Side-chain changes in a minibinder against an Ignisphaera aggregans CRM domain protein

The starting design is an 85-residue minibinder that lays its second and third helices against a CRM domain-containing protein from Ignisphaera aggregans. All the structures and shifts in binding described here are computed, and none has been measured.

Target sequence: MGYKKAIGRLKKQKIAIHRADVNIGKNGLHENVVNEIKRRLELEGVIKIRILKSARQYVSEDDIYQLARNIDAIVADVRGYTYVLISKKALKGNPRKIS

Starting binder sequence: DLVEKAKKVKTLSDVIDFFSELEKDVKENPEKYGLSPEQQKKGIRALQKLELEILEGENGKVPSAKDLYEAVKGEFKNIGIELNQ

Folding the sequences together gives this model.
Amino acid sequence: MGYKKAIGRLKKQKIAIHRADVNIGKNGLHENVVNEIKRRLELEGVIKIRILKSARQYVSEDDIYQLARNIDAIVADVRGYTYVLISKKALKGNPRKIS
Amino acid sequence: DLVEKAKKVKTLSDVIDFFSELEKDVKENPEKYGLSPEQQKKGIRALQKLELEILEGENGKVPSAKDLYEAVKGEFKNIGIELNQ
């Protein structure tokens, strides 16, 4: 059994929902925002984040991939200024429970 | 050594570990790879995109050590870095 179905199911939890779980604003990837992202990932295994217009000249797509590396996540979906991140720990630990 | 690490990959879980370790090394030791700060960020992005492609691949197919190494080498070449093993 591969990870394709688990990744697909996790993405679907967030792709259909308009609202992001965490917004990145003018303070960028400040410690408090990063900690909230980590907390939500630990609880749910997946998170949707949005780069608000006020942050777009300061926070690039490359910065989001570096964030993902720093918190041991993978960027599973990119749509405009929204990103779906999936915890690598959640994928490895128990793929069957991700539903 | 990247080649030796690639040879240890036997499962998709090993693929995840391989990329996590490589990305950490790129972040912490960019000079080992000849990376500017900008190239470091692009390298991490490229590696995560490659990882996702592998994890979403044909019903859990695990790449050979050679295919994995060549794919990583190709991603570095795409950002302007020639890996020497």

On helix 2, binder L12 and I16 rest against target Y3, binder D17 and E23 form salt bridges with target K92 and K88 respectively, and binder S20 hydrogen bonds to target D72 and K88. Helix 3 presents binder K41 and R45 to an acidic stretch of the target, E61 to D63. Further along, binder E51 pairs with target K88, binder L52 and L55 cover a hydrophobic surface made of target Y3, I7, I74 and A76, and binder E56 pairs with target K11. Each mutant is made from, and compared with, the best design so far, which I call the incumbent.

1. The K42R mutant is likely to bind the target about as well as the incumbent. The lysine only grazes target D62, and the arginine does the same. Exchanging one positive side chain for another seems to matter little at the edge of the interface, and the starting design stays.

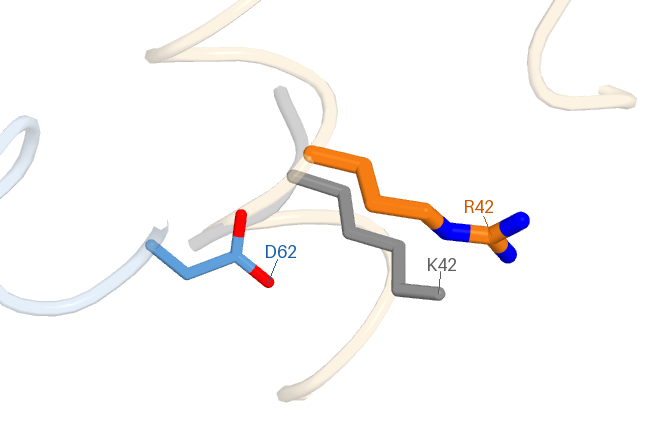
K42R beside target D62, with the old side chain in gray, the new one in orange and the target in blue. Here and below, any dashes link polar atoms that lie close in one sampled model; some don't hold up in repeat predictions, and the text doesn't count them.

2. Predicted binding by the K27Q mutant surpasses that of the incumbent. The lysine on helix 2 simply leans on target N70, whereas the glutamine hydrogen bonds to target N70 and R69 and also lies against that arginine. A neutral amide can both donate and accept hydrogen bonds, which probably makes it a better neighbour for an arginine than another positive charge is. K27Q is carried forward.

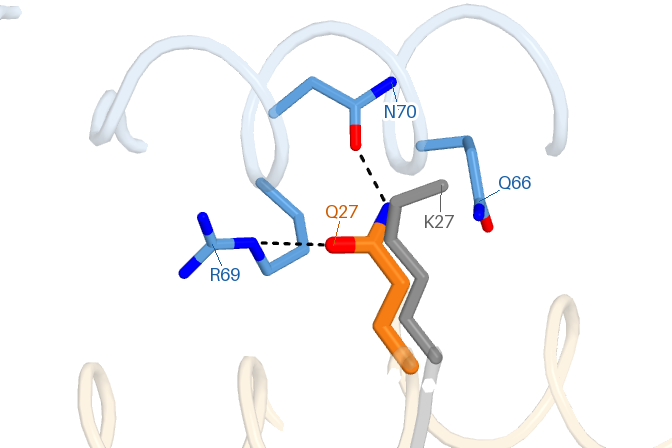
K27Q with target Q66, R69 and N70.

3. S20D is expected to weaken binding. The serine hydrogen bonds to target D72 and K88. The aspartate makes salt bridges with target R69 and K88, but it also puts a negative charge beside target D72. Meanwhile, binder Q27 loses its hydrogen bond to target R69, and binder E51 comes off target I74. Repulsion and local disturbance plausibly outweigh the new salt bridges, so the serine stays.

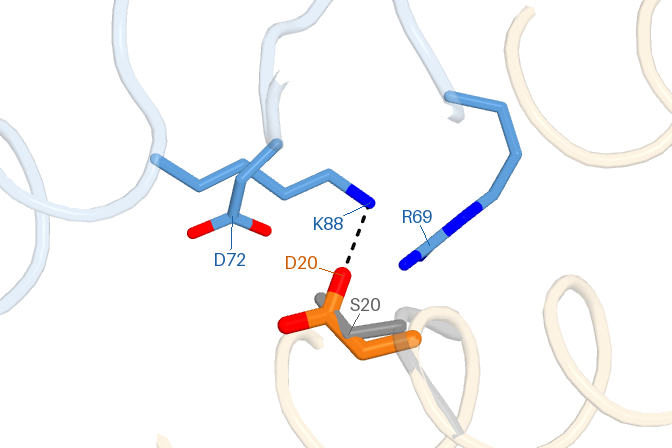
S20D among target R69, D72 and K88.

4. The K49R mutant is modelled as engaging the target about as strongly as the incumbent does. Either side chain lies against target Y65 from helix 3, and the arginine finds no additional partner. The ring is apparently served equally well by both, and the change is not kept.

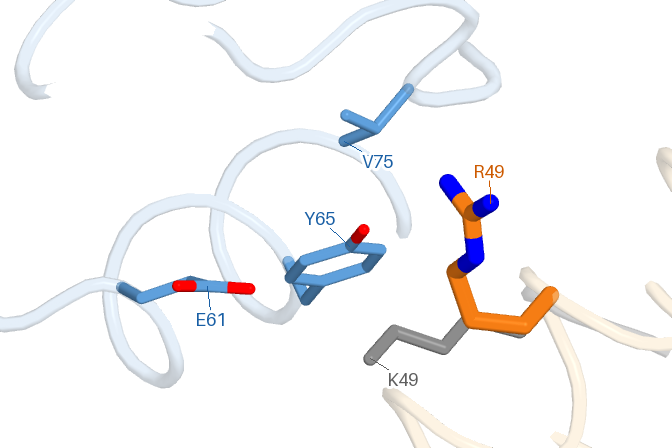
K49R with target E61, Y65 and V75.

5. S13E leaves the binder's predicted potency about where it is. The serine on helix 2 just brushes target Y3 and K92. The longer glutamate reaches K92 and rests against it, but forms no salt bridge, which may be why the opposite charges bring no clear benefit. The incumbent stands.

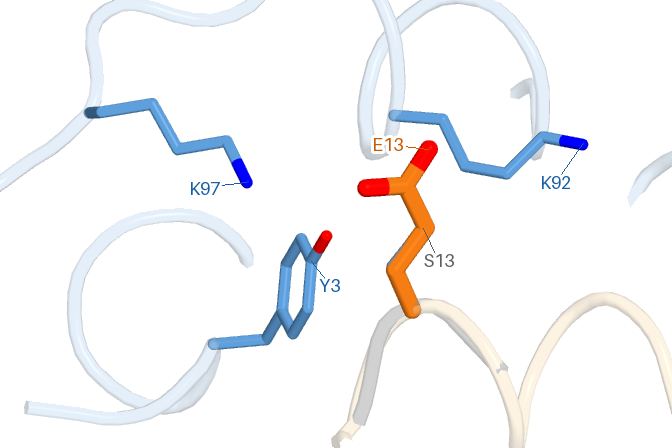
S13E with target Y3, K92 and K97.

6. The E23K mutant is predicted to bind far less avidly than the incumbent. The glutamate lies against target R69 and forms a salt bridge with target K88. The lysine keeps neither interaction and only skims target L91, with the whole binder now sitting differently. Reversing the charge between these basic residues probably turns attraction into repulsion. Binder E23 is retained.

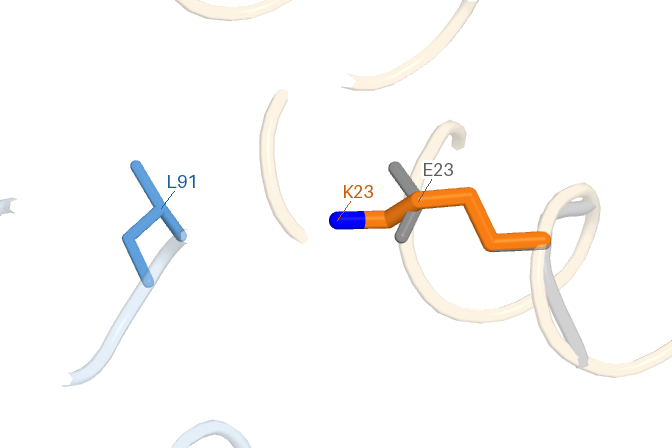
E23K near target L91, with the old binder overlaid on the new pose.

7. Computed binding by the L12F mutant resembles that of the incumbent. Leucine and phenylalanine both sit against target G2 and Y3, and the mutant adds a hydrogen bond between the backbones of binder L55 and target Y3. The site appears to accept either hydrophobic side chain without rewarding the larger one, so the leucine stays.

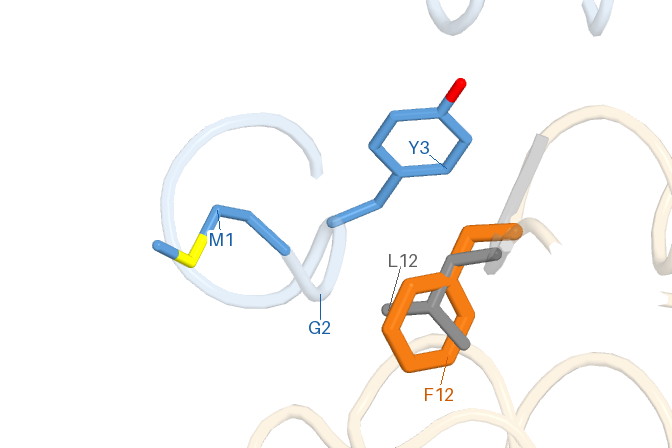
L12F with target M1, G2 and Y3.

8. What S20T does to predicted binding is leave it essentially as is. Threonine keeps the hydrogen bond to target K88 but drops the one to target D72, and binder L55 slips off target I7. The bond to D72 thus looks dispensable, which suggests that the trouble with S20D comes from its charge more than from losing that bond. The incumbent keeps its serine.

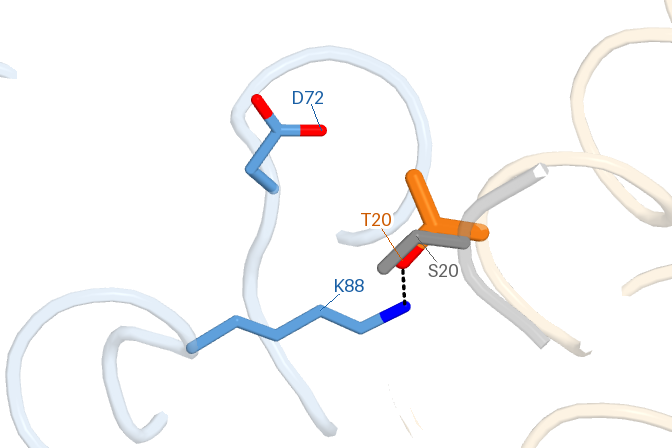
S20T with target D72 and K88.

9. The Q40H mutant is expected to hold the target about as tightly as the incumbent does. The glutamine on helix 3 hardly reaches target Q66, while the histidine hydrogen bonds to it. However, binder Q27 loses its hydrogen bond to target R69, so the gain and the loss may cancel. The change is not adopted.

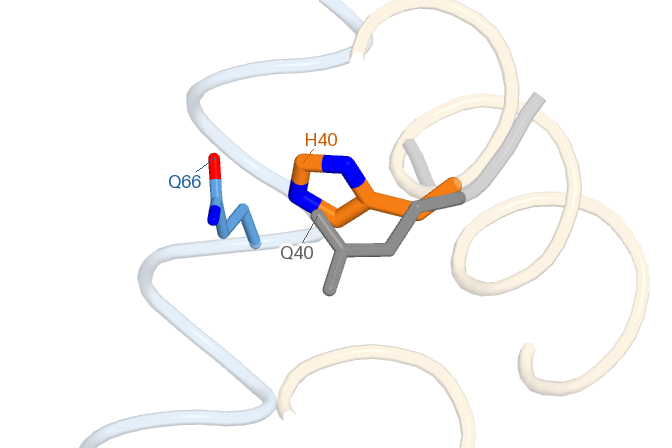
Q40H beside target Q66.

10. Q48N is predicted to make the design a more potent binder. The glutamine lies against target Y65 and hydrogen bonds to its backbone. The asparagine, one methylene shorter, still touches Y65 but also nestles against target I74 and V75, and its hydrogen bond goes to the V75 backbone instead. Binder I44 gains contact with target Y65 as binder K49 loses it. The likely advantage is a snugger fit to the target's strand, whose backbone offers a well-ordered partner for a short amide. Q48N joins K27Q in the incumbent.

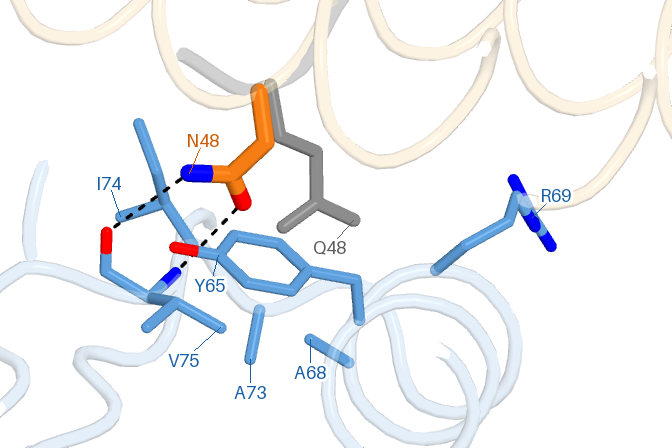
Q48N with target Y65, A68, R69, A73, I74 and V75.

11. The I16E mutant is expected to bind less avidly than the incumbent. The isoleucine fits against target Y3, K88 and K92. The glutamate gains a salt bridge with K92, but leaves Y3 and brings its charge close to target D72. The binder shifts, and although new contacts appear, binder L12 comes off target Y3 and binder D17 loses its own bridge to target K92. In effect, the change seems to give up hydrophobic contact for a pairing the binder already has. The isoleucine stays.

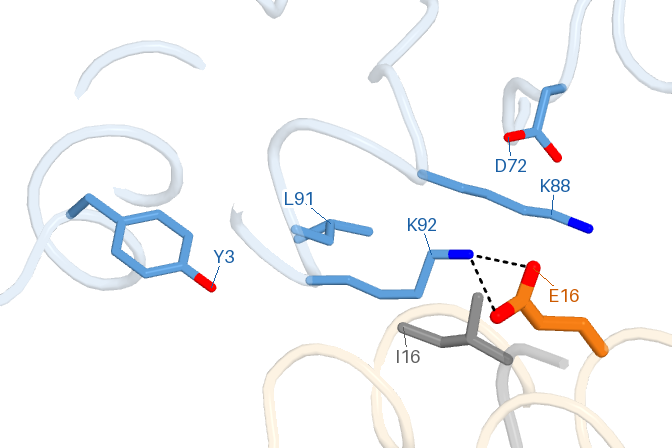
I16E with target Y3, D72, K88, L91 and K92.

12. Modelled binding by the R45L mutant trails that of the incumbent by a wide margin. The arginine stretches along target E61 and Y65 and forms a salt bridge with target D62. The leucine makes only glancing contact with target Y65 and V75, and binder Q27 also loses a hydrogen bond to target Q66. Leucine presumably lacks both the reach and the charge for this acidic patch, and the change is discarded.

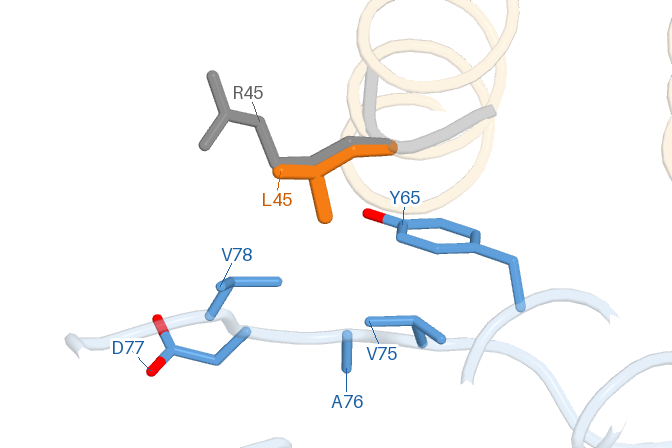
R45L with target Y65, V75, A76, D77 and V78, with the old binder overlaid on the new pose.

13. The predicted effect of E56L is to weaken binding greatly. The glutamate touches target I7 and pairs with target K11. The leucine contacts target K4, I7 and L91, but cannot make the salt bridge. The binder moves, pulling its L12 and I16 away from target Y3. My reading is that the charge pair helps hold the binder in register, a job that extra nonpolar contact does not do. Binder E56 remains.

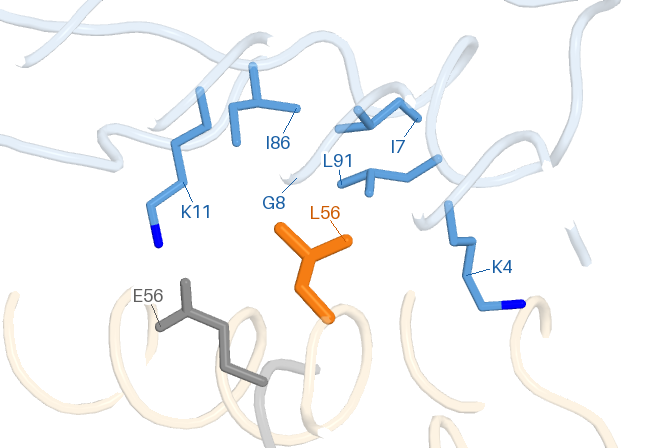
E56L with target K4, I7, G8, K11, I86 and L91.

14. The S13I mutant is computed to engage the target about as strongly as the incumbent does. Isoleucine settles against target K92, where the serine has only a faint touch on that residue and on target Y3. With serine, glutamate and isoleucine all faring alike, this position looks peripheral. The incumbent is unchanged.

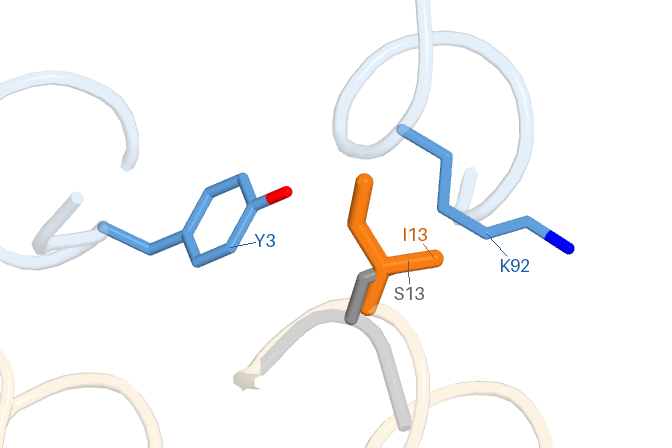
S13I with target Y3 and K92.

15. E51L renders the binder far less potent in the prediction. Leucine preserves the glutamate's contact with target I74 but forfeits the salt bridge to target K88. Binder L12 and I16 also lose target Y3, and a new salt bridge between binder K41 and target D62 does not make up the difference. Since helix 2 also contacts target K88, the glutamate may help seat both helices around that lysine. Binder E51 is kept.

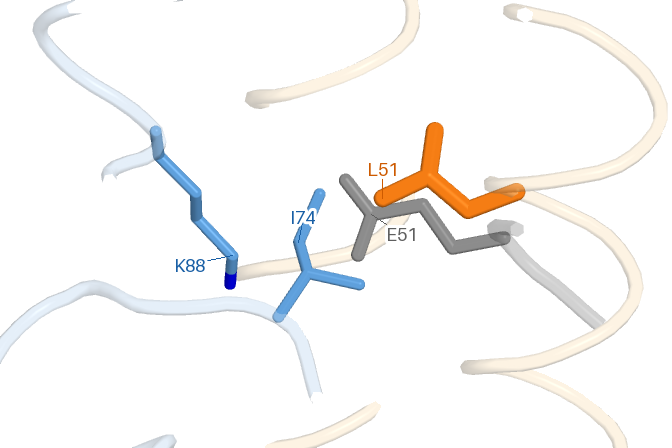
E51L with target I74 and K88.

16. The K41L mutant is predicted to bind less avidly than the incumbent. The lysine lies against target D62 and Q66, and the leucine against target E61, D62 and Y65. Elsewhere, binder Q27 loses its hydrogen bond to target Q66, binder I44 leaves target R69, and binder L55 loses a backbone hydrogen bond to target K4. The lysine has no salt bridge in the incumbent, so the cost may come from these indirect losses or from removing a positive charge near acidic residues. The lysine stays.

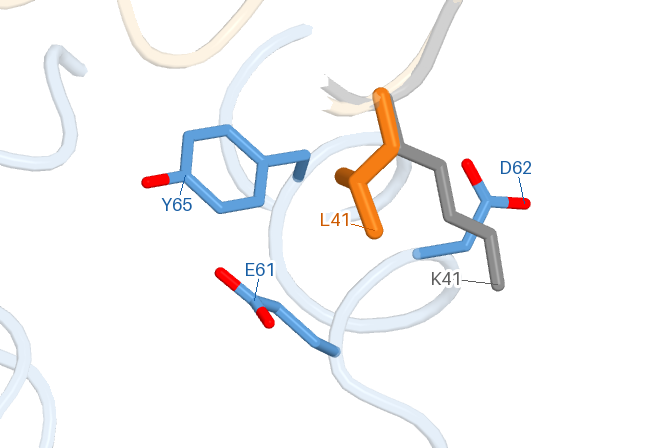
K41L with target E61, D62 and Y65, with the old binder overlaid on the new pose.

The best design overall carries K27Q and Q48N. It is predicted to bind far better than the starting design, and its interface is modelled with confidence.

Final binder sequence: DLVEKAKKVKTLSDVIDFFSELEKDVQENPEKYGLSPEQQKKGIRALNKLELEILEGENGKVPSAKDLYEAVKGEFKNIGIELNQ

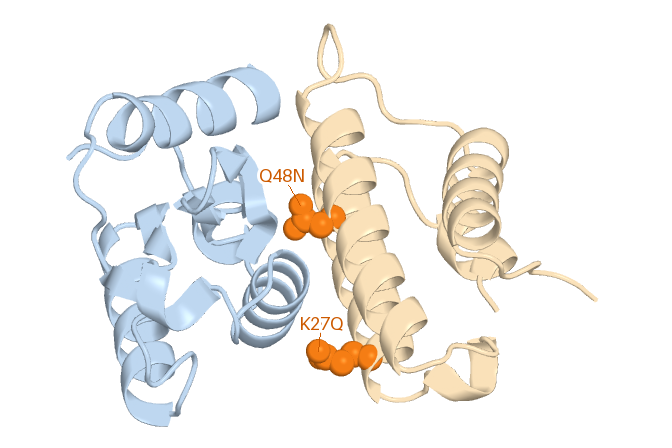
The whole final complex, with the target in pale blue, the binder in pale orange and the changed side chains, Q27 and N48, as orange spheres.

For this target, the predictions favor hydrophobic contact held in place by matched charges. On the binder, that means acidic side chains at 23 and 51 for target K88 and at 56 for target K11, plus long basic ones at 45 and, less critically, 41 near target D62. A nonpolar residue suits binder position 16 against target Y3, and position 12 takes leucine or phenylalanine. Binder L52 and L55 cover the surface around target I7, though no mutant tests them. The predicted gains come from neutral amides of suitable length: glutamine at 27 for target Q66, R69 and N70, and asparagine at 48 for the backbone of target V75.

The predictions disfavor replacing those charged anchors with leucine where that is tried, reversing the charge at binder position 23, or placing an acid at 16 or 20 near target D72, even when it gains a salt bridge. Position 20 does better with a small hydroxyl side chain, while the changes tried at binder positions 13, 40, 42 and 49 make little predicted difference.